# Reading the interface between a nanobody and a Ferrimicrobium ATP-binding protein

The target is an ATP-binding protein from Ferrimicrobium, or possibly one domain of it.

Target sequence: MEIRIGLGDAMREIEVEMDEGTDQAKVIDEFSKAQAAKESLWWLTDRKGKKVGVPVDKILFIEVGPNKEQRKVGFSA

Starting nanobody: QVQLQESGGGLVQPGGSLRLSCAASGDIASSYGRGWYRQSPGKQRELVATIFRRGIILHVYSVKGRFTISRENAKNAWYLQMNSLKPEDTGVYYCHAFENPSYSSWGQGTQVTVSS

Structure prediction before any mutation:
Amino acid sequence: MEIRIGLGDAMREIEVEMDEGTDQAKVIDEFSKAQAAKESLWWLTDRKGKKVGVPVDKILFIEVGPNKEQRKVGFSA
Amino acid sequence: QVQLQESGGGLVQPGGSLRLSCAASGDIASSYGRGWYRQSPGKQRELVATIFRRGIILHVYSVKGRFTISRENAKNAWYLQMNSLKPEDTGVYYCHAFENPSYSSWGQGTQVTVSS
């Protein structure tokens, strides 16, 4: 899944191809927790296992691509 | 757990606009996130947009520049302004609140139909 993160200072976007295990619900959950913990960076892991740190206070928006089309979504509560 | 109720759905021509509203039965200002999902015929429910507690917005690519999510914490409400509507936006729209790590709430759904 690809995500794009809009940064407020220069109308810049960061694009990250996320790890195979990442879906939209996981992105929402992880970002919600980063905000609740008042972390300065939101850490993402890309498809290659590299860590990308995004400054939370610079984020204007997050855009997410579709989940992989699949008929057998595992339960993720 | 709060109860959620959508309003504002309907029939609209392509290129038209609708504004969806979600009202919560109680204080939702401390929720982790609030948003909108949709379910088109023959498809699974999919994310449209989420607004997080600190006001940061997450949306799917297909609605970029067309849909705007907003909230009014004093009214326990959030909204989806839908502009430049396309036939592929047709579906049942559900409001959703991710109240904390343990649970979330769903509305009953409101029909949006974009057809000439």

Every structure and outcome here is a computed prediction, with no binding measurement behind it.

## CDR2 and CDR1 against the target helix

The first mutant changes binder phenylalanine 52 to leucine (numbering is sequential along each chain, not an antibody scheme). Phe52, in CDR2, rests against Ile28 and Phe31 on a target helix. The mutant ranks far lower than the starting design, which remains the baseline, the best design so far. No reliable bound arrangement emerges, so there are no new contacts to read. Leucine is also hydrophobic, which suggests that the size or flat shape of the ring matters.

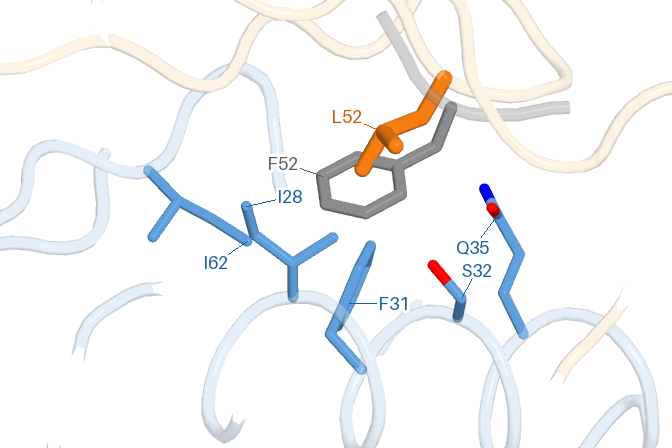
Phenylalanine 52 to leucine, with the old side chain in gray, the new one in orange and target residues, including Ile28 and Phe31, in blue. These views use one predicted model apiece and draw its polar contacts as dashes; the text follows the consensus of the predictions, so the two can differ.

Next door, binder arginine 53, which only grazes target Gln35, changes to lysine. The ranking is essentially unchanged, and Arg53 stays. Lysine grazes the same residue, so this exchange of positive side chains probably alters little. Elsewhere, binder Lys64 is no longer near the like charge of target Arg4, with no evident benefit.

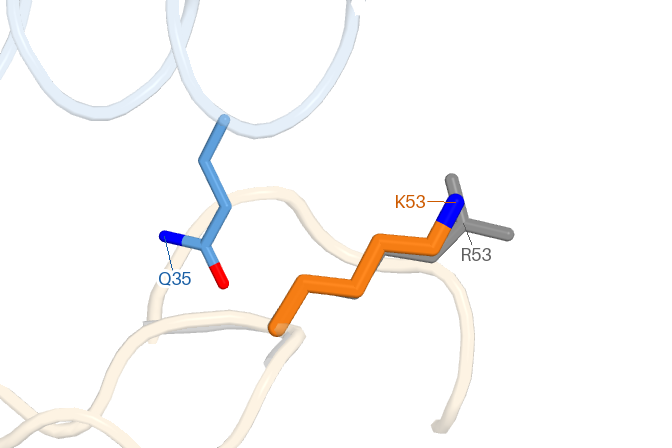
Arginine 53 to lysine, beside target Gln35.

Changing threonine 50 to arginine puts a long, charged side chain at a CDR2 position in faint contact with target Ile28. This replacement is computed to be unfavorable and is dropped. Arg50 forms a hydrogen bond to target Ser32, while binder Tyr61 loses one to the backbone of target Glu2. The new bond may not repay the cost of fitting a bulky charge beside a hydrophobic patch.

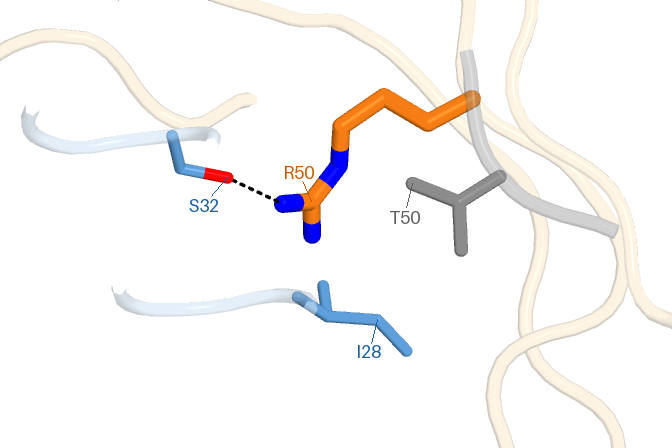
Threonine 50 to arginine, with target Ile28 and Ser32.

In CDR1, tyrosine 32 to leucine removes a ring that lies against target Ser32 and Ala36. The mutant scores about level with the baseline, which keeps its tyrosine. Leu32 makes only a glancing contact with target Ser32, so the ring's packing here seems to contribute little.

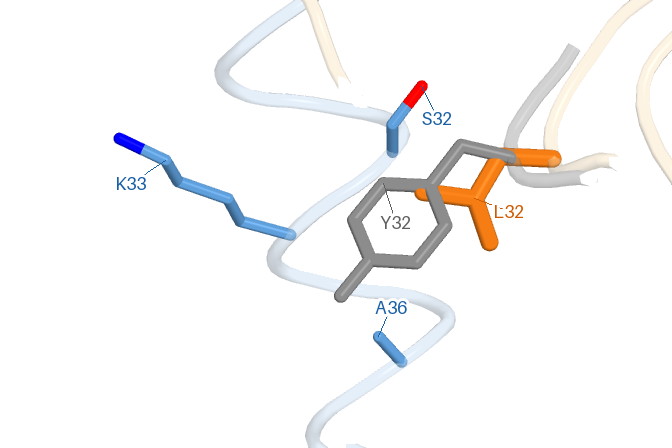
Binder tyrosine 32 to leucine, with target Ser32, Lys33 and Ala36.

Back in CDR2, phenylalanine 52 to asparagine puts a small amide where the ring meets target Ile28 and Phe31. This mutant is expected to be a much weaker binder and is set aside. It has no dependable placement on the target. Asparagine gives up both bulk and hydrophobicity, probably leaving those nonpolar target residues without a suitable partner.

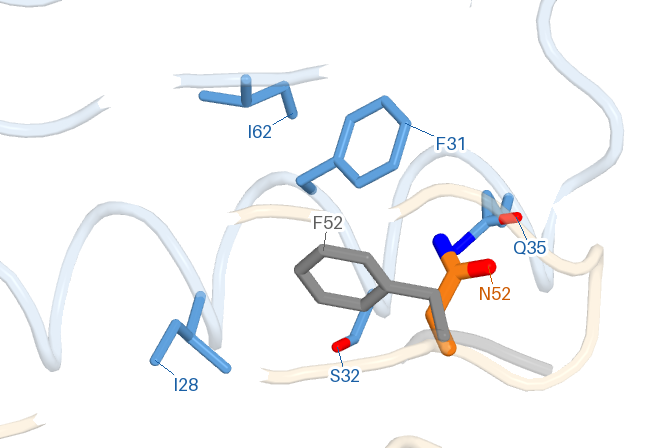
Phenylalanine 52 to asparagine, laid onto the earlier design's pose, with target residues including Ile28 and Phe31.

## CDR2 between helix and strand

Binder leucine 58 changes to tyrosine. The leucine touches both Ile28 on the target helix and Ile62 and Val64 on a target strand. The mutant ranks far worse, so Leu58 stays, and the modelled complex is too uncertain to interpret. In the baseline, the flanking binder residues Ile57 and His59 pair with that strand through backbone hydrogen bonds. A larger side chain with a polar tip might crowd the space and disturb the pairing.

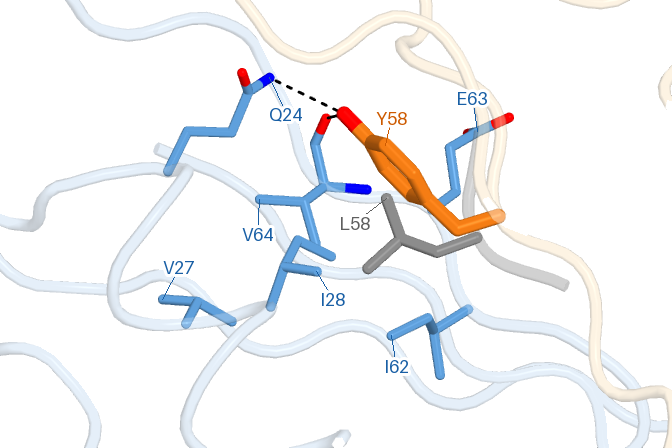
Leucine 58 to tyrosine, among target residues including Ile28, Ile62 and Val64.

Arginine 53 to histidine returns to the binder position that brushes target Gln35. The result ranks alongside the baseline and is not carried forward. His53 keeps the same marginal contact. Since arginine, lysine and the mostly neutral histidine fare alike, neither length nor positive charge appears important here.

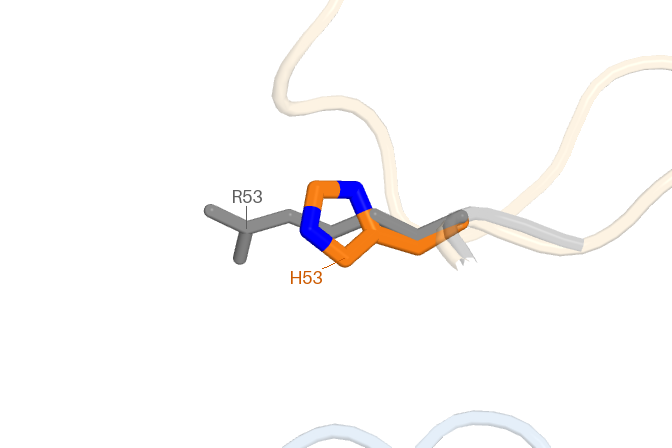
Arginine 53 to histidine, with no target residue near enough to be drawn.

Isoleucine 56 to valine trims one carbon from a CDR2 side chain that sits against target Phe31 and Ile59. The mutant ranks higher and becomes the baseline. Val56 keeps both partners and also meets target Ile62. A smaller residue can gain a contact if it lets two surfaces settle closer, and that may be happening here.

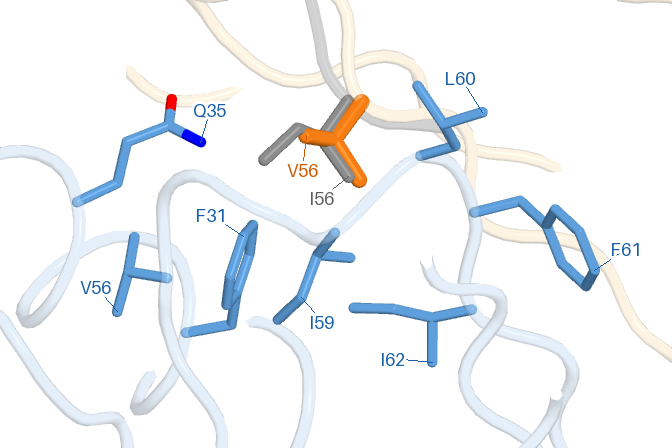
Binder isoleucine 56 to valine, with target residues including Phe31, Ile59 and Ile62.

## CDR3 and CDR2 along the helix's polar residues

With Val56 in place, phenylalanine 98 changes to aspartate. In this baseline, the CDR3 ring leans on target Ser32. The mutant scores below the baseline and is discarded. Asp98 finds no lasting partner, and its negative charge may be repelled by nearby target Asp29.

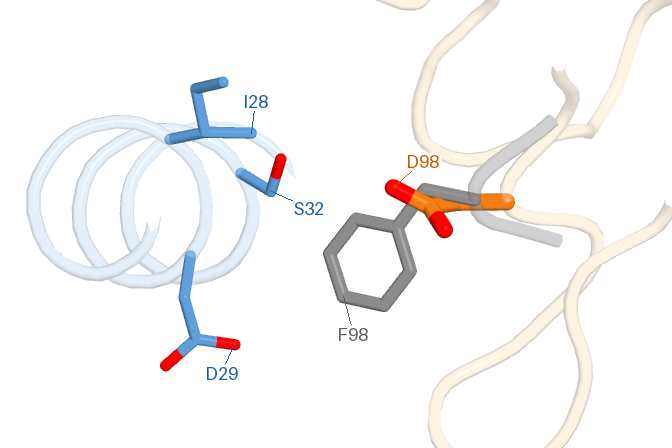
Phenylalanine 98 to aspartate, with target Ile28, Asp29 and Ser32.

Phenylalanine 98 to lysine exchanges the same ring, and its contact with target Ser32, for a positive side chain. The replacement is computed to be roughly neutral, so Phe98 remains. Lys98 forms a salt bridge with target Asp29. Such pairs compete with water at a protein surface, and this one may do no more than offset the lost packing.

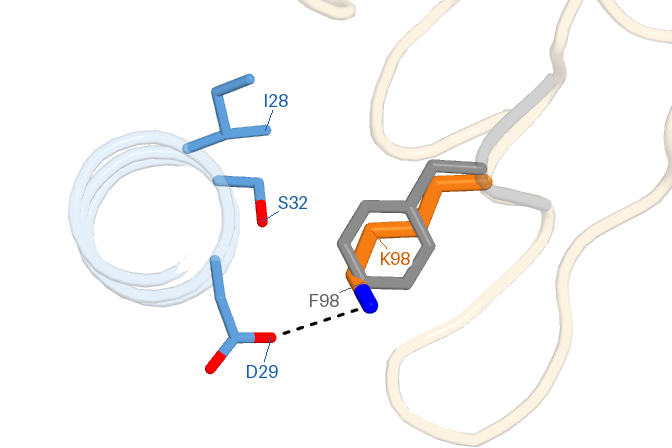
Phenylalanine 98 to lysine, with target Ile28, Asp29 and Ser32.

Phenylalanine 98 to leucine puts a smaller hydrophobic group in place of the ring on target Ser32. The ranking hardly moves, and the baseline stands. Leu98 just skims target Ile28 and Ser32, while a hydrogen bond with target Gln35 is lost at binder Arg54 and gained at Arg53. With both leucine and lysine tolerated, aspartate's penalty more likely comes from its charge than from the missing ring.

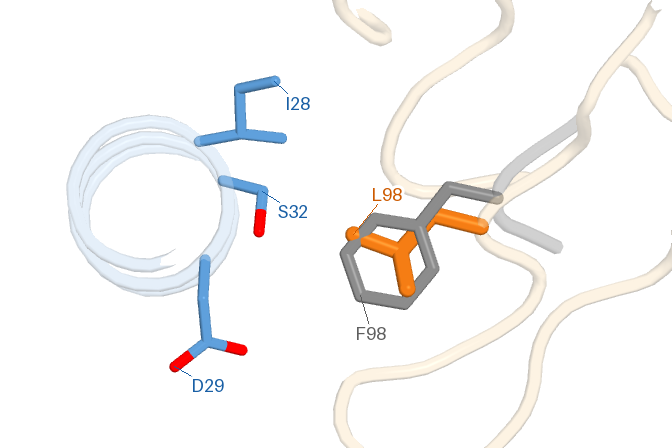
Phenylalanine 98 to leucine, with target Ile28, Asp29 and Ser32.

In CDR2, arginine 54 to glutamate reverses a charge. The arginine lies along target Gln35 and donates a hydrogen bond to its backbone. This mutant ranks about the same as the baseline and is not kept. Glu54 still lies against Gln35 but lacks the bond, suggesting that neither the bond nor the sign of the charge counts for much.

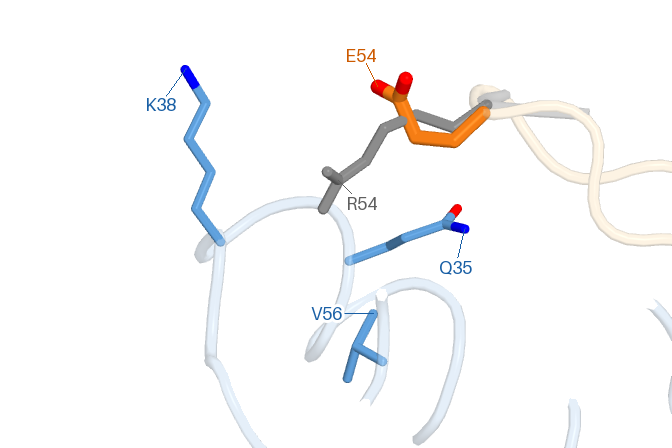
Arginine 54 to glutamate, with the target's Gln35, Lys38 and Val56.

## Around target Ile28 and Ser32

Binder phenylalanine 52 changes to leucine in the Val56 baseline, where the ring contacts target Ile28, Phe31 and Ser32. The mutant scores far below that baseline, and Phe52 stays. Again no trustworthy complex is predicted, so valine at binder position 56 apparently cannot make up for the ring.

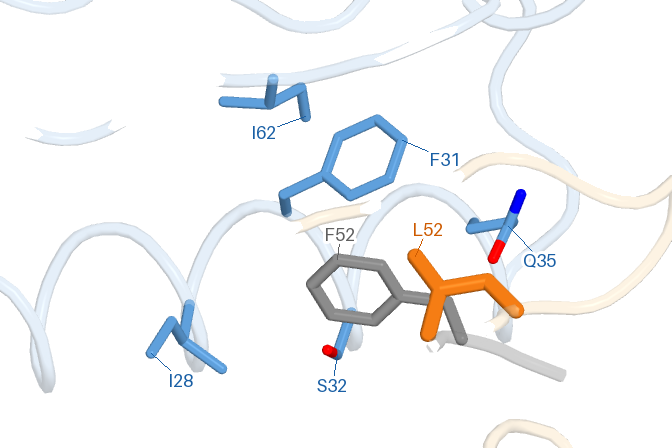
Phenylalanine 52 to leucine, with target residues including Ile28, Phe31 and Ser32.

Glycine 33 to alanine adds a methyl group at a CDR1 position with no consistent target contact. The replacement is computed to be favorable and joins Val56 in the baseline. Ala33 itself only brushes target Ile28 and Ser32, but binder Tyr32 now reaches target Lys33, and binder Thr50 settles against target Ile28. The benefit may be indirect: alanine restricts the backbone more than glycine does, and its methyl could help position the neighbors.

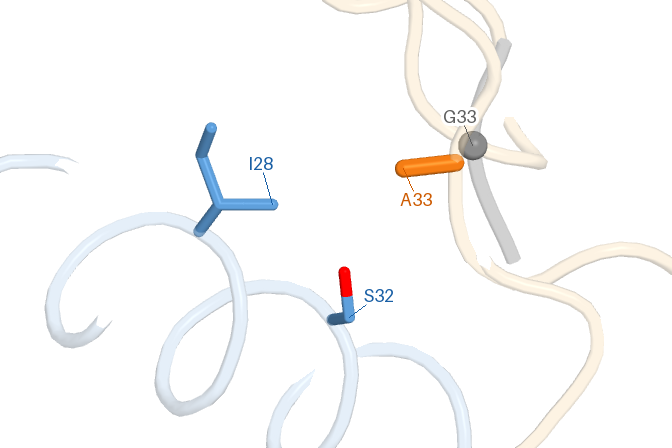
Glycine 33 to alanine, beside target Ile28 and Ser32.

On the baseline carrying Ala33 and Val56, phenylalanine 52 changes to leucine, again removing the ring from target Ile28, Phe31 and Ser32. The mutant ranks much lower and is rejected. This time its contacts can be read, and of those partners Leu52 retains only Phe31. Binder Arg54 loses its packing with target Gln35, as does binder Phe98 with target Ser32. In exchange, binder Arg53 and Ile57 gain backbone hydrogen bonds to target Gln35 and Leu60, respectively, and binder Leu58 meets target Ile28. These adjustments seem a poor substitute for a ring that spans the helix surface.

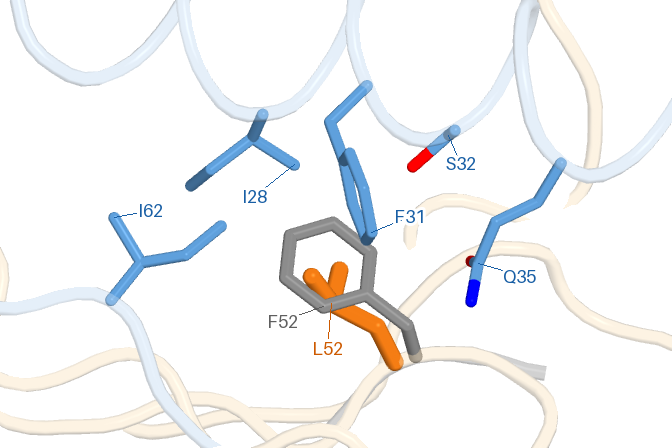
Phenylalanine 52 to leucine, with target Ile28, Phe31, Ser32, Gln35 and Ile62.

## The paired strands

Isoleucine 57 to threonine alters a CDR2 residue whose backbone hydrogen-bonds to that of target Ile62. The mutant ranks better and becomes the baseline. Thr57 preserves the pairing, and binder Val56 gains contact with target Phe61. However, binder His59 loses its hydrogen bond and packing with target Glu63, and binder Tyr61 its bond to the backbone of target Glu2. These contacts do not clearly explain the gain. Threonine may keep isoleucine's preference for strands while exposing less hydrophobic surface to water.

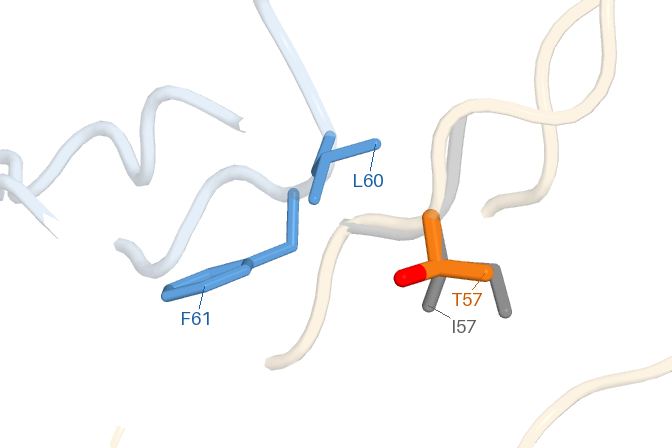
Isoleucine 57 to threonine, with target Leu60 and Phe61.

## The whole interface

The best design combines glycine 33 to alanine, isoleucine 56 to valine and isoleucine 57 to threonine. It ranks far higher than the start, and its interface is predicted with confidence.

Final nanobody: QVQLQESGGGLVQPGGSLRLSCAASGDIASSYARGWYRQSPGKQRELVATIFRRGVTLHVYSVKGRFTISRENAKNAWYLQMNSLKPEDTGVYYCHAFENPSYSSWGQGTQVTVSS

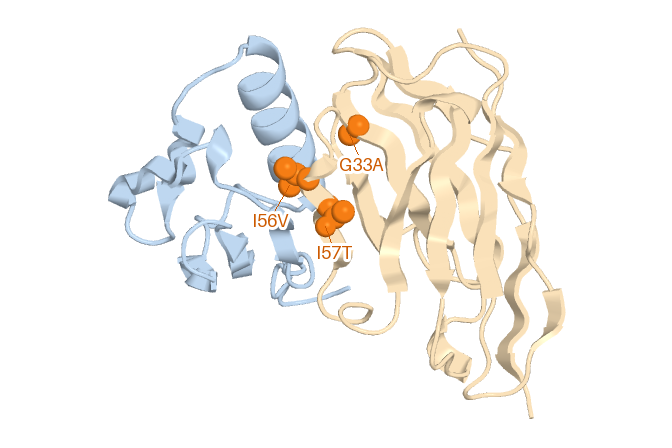
The final complex, with the target in pale blue, the binder in pale orange and the side chains that differ from the start as orange spheres.

The predictions favor a binder that pairs with the target's strand and covers the hydrophobic surface between that strand and the helix. Binder Thr57 and His59 supply the backbone pairing, along target Ile62 and Val64. Beside them, the preferred binder side chains are an aromatic phenylalanine at 52, leucine at 58 and a compact valine at 56, supported by alanine at 33 and threonine at 57.

The framework also takes part, although no mutant tests it. Binder Leu47 lies on target Gln24 and Ile28, binder Tyr61 spans target Glu2, Arg4 and Glu63 through Gly65, and binder Lys64 forms a salt bridge with target Glu63.

Binder positions 32, 53 and 54 tolerate the replacements tried, and 98 accepts leucine or lysine, all without clear gain. The predictions disfavor arginine at 50 and aspartate at 98, and weigh most heavily against tyrosine at 58 and leucine or asparagine in place of the ring at 52.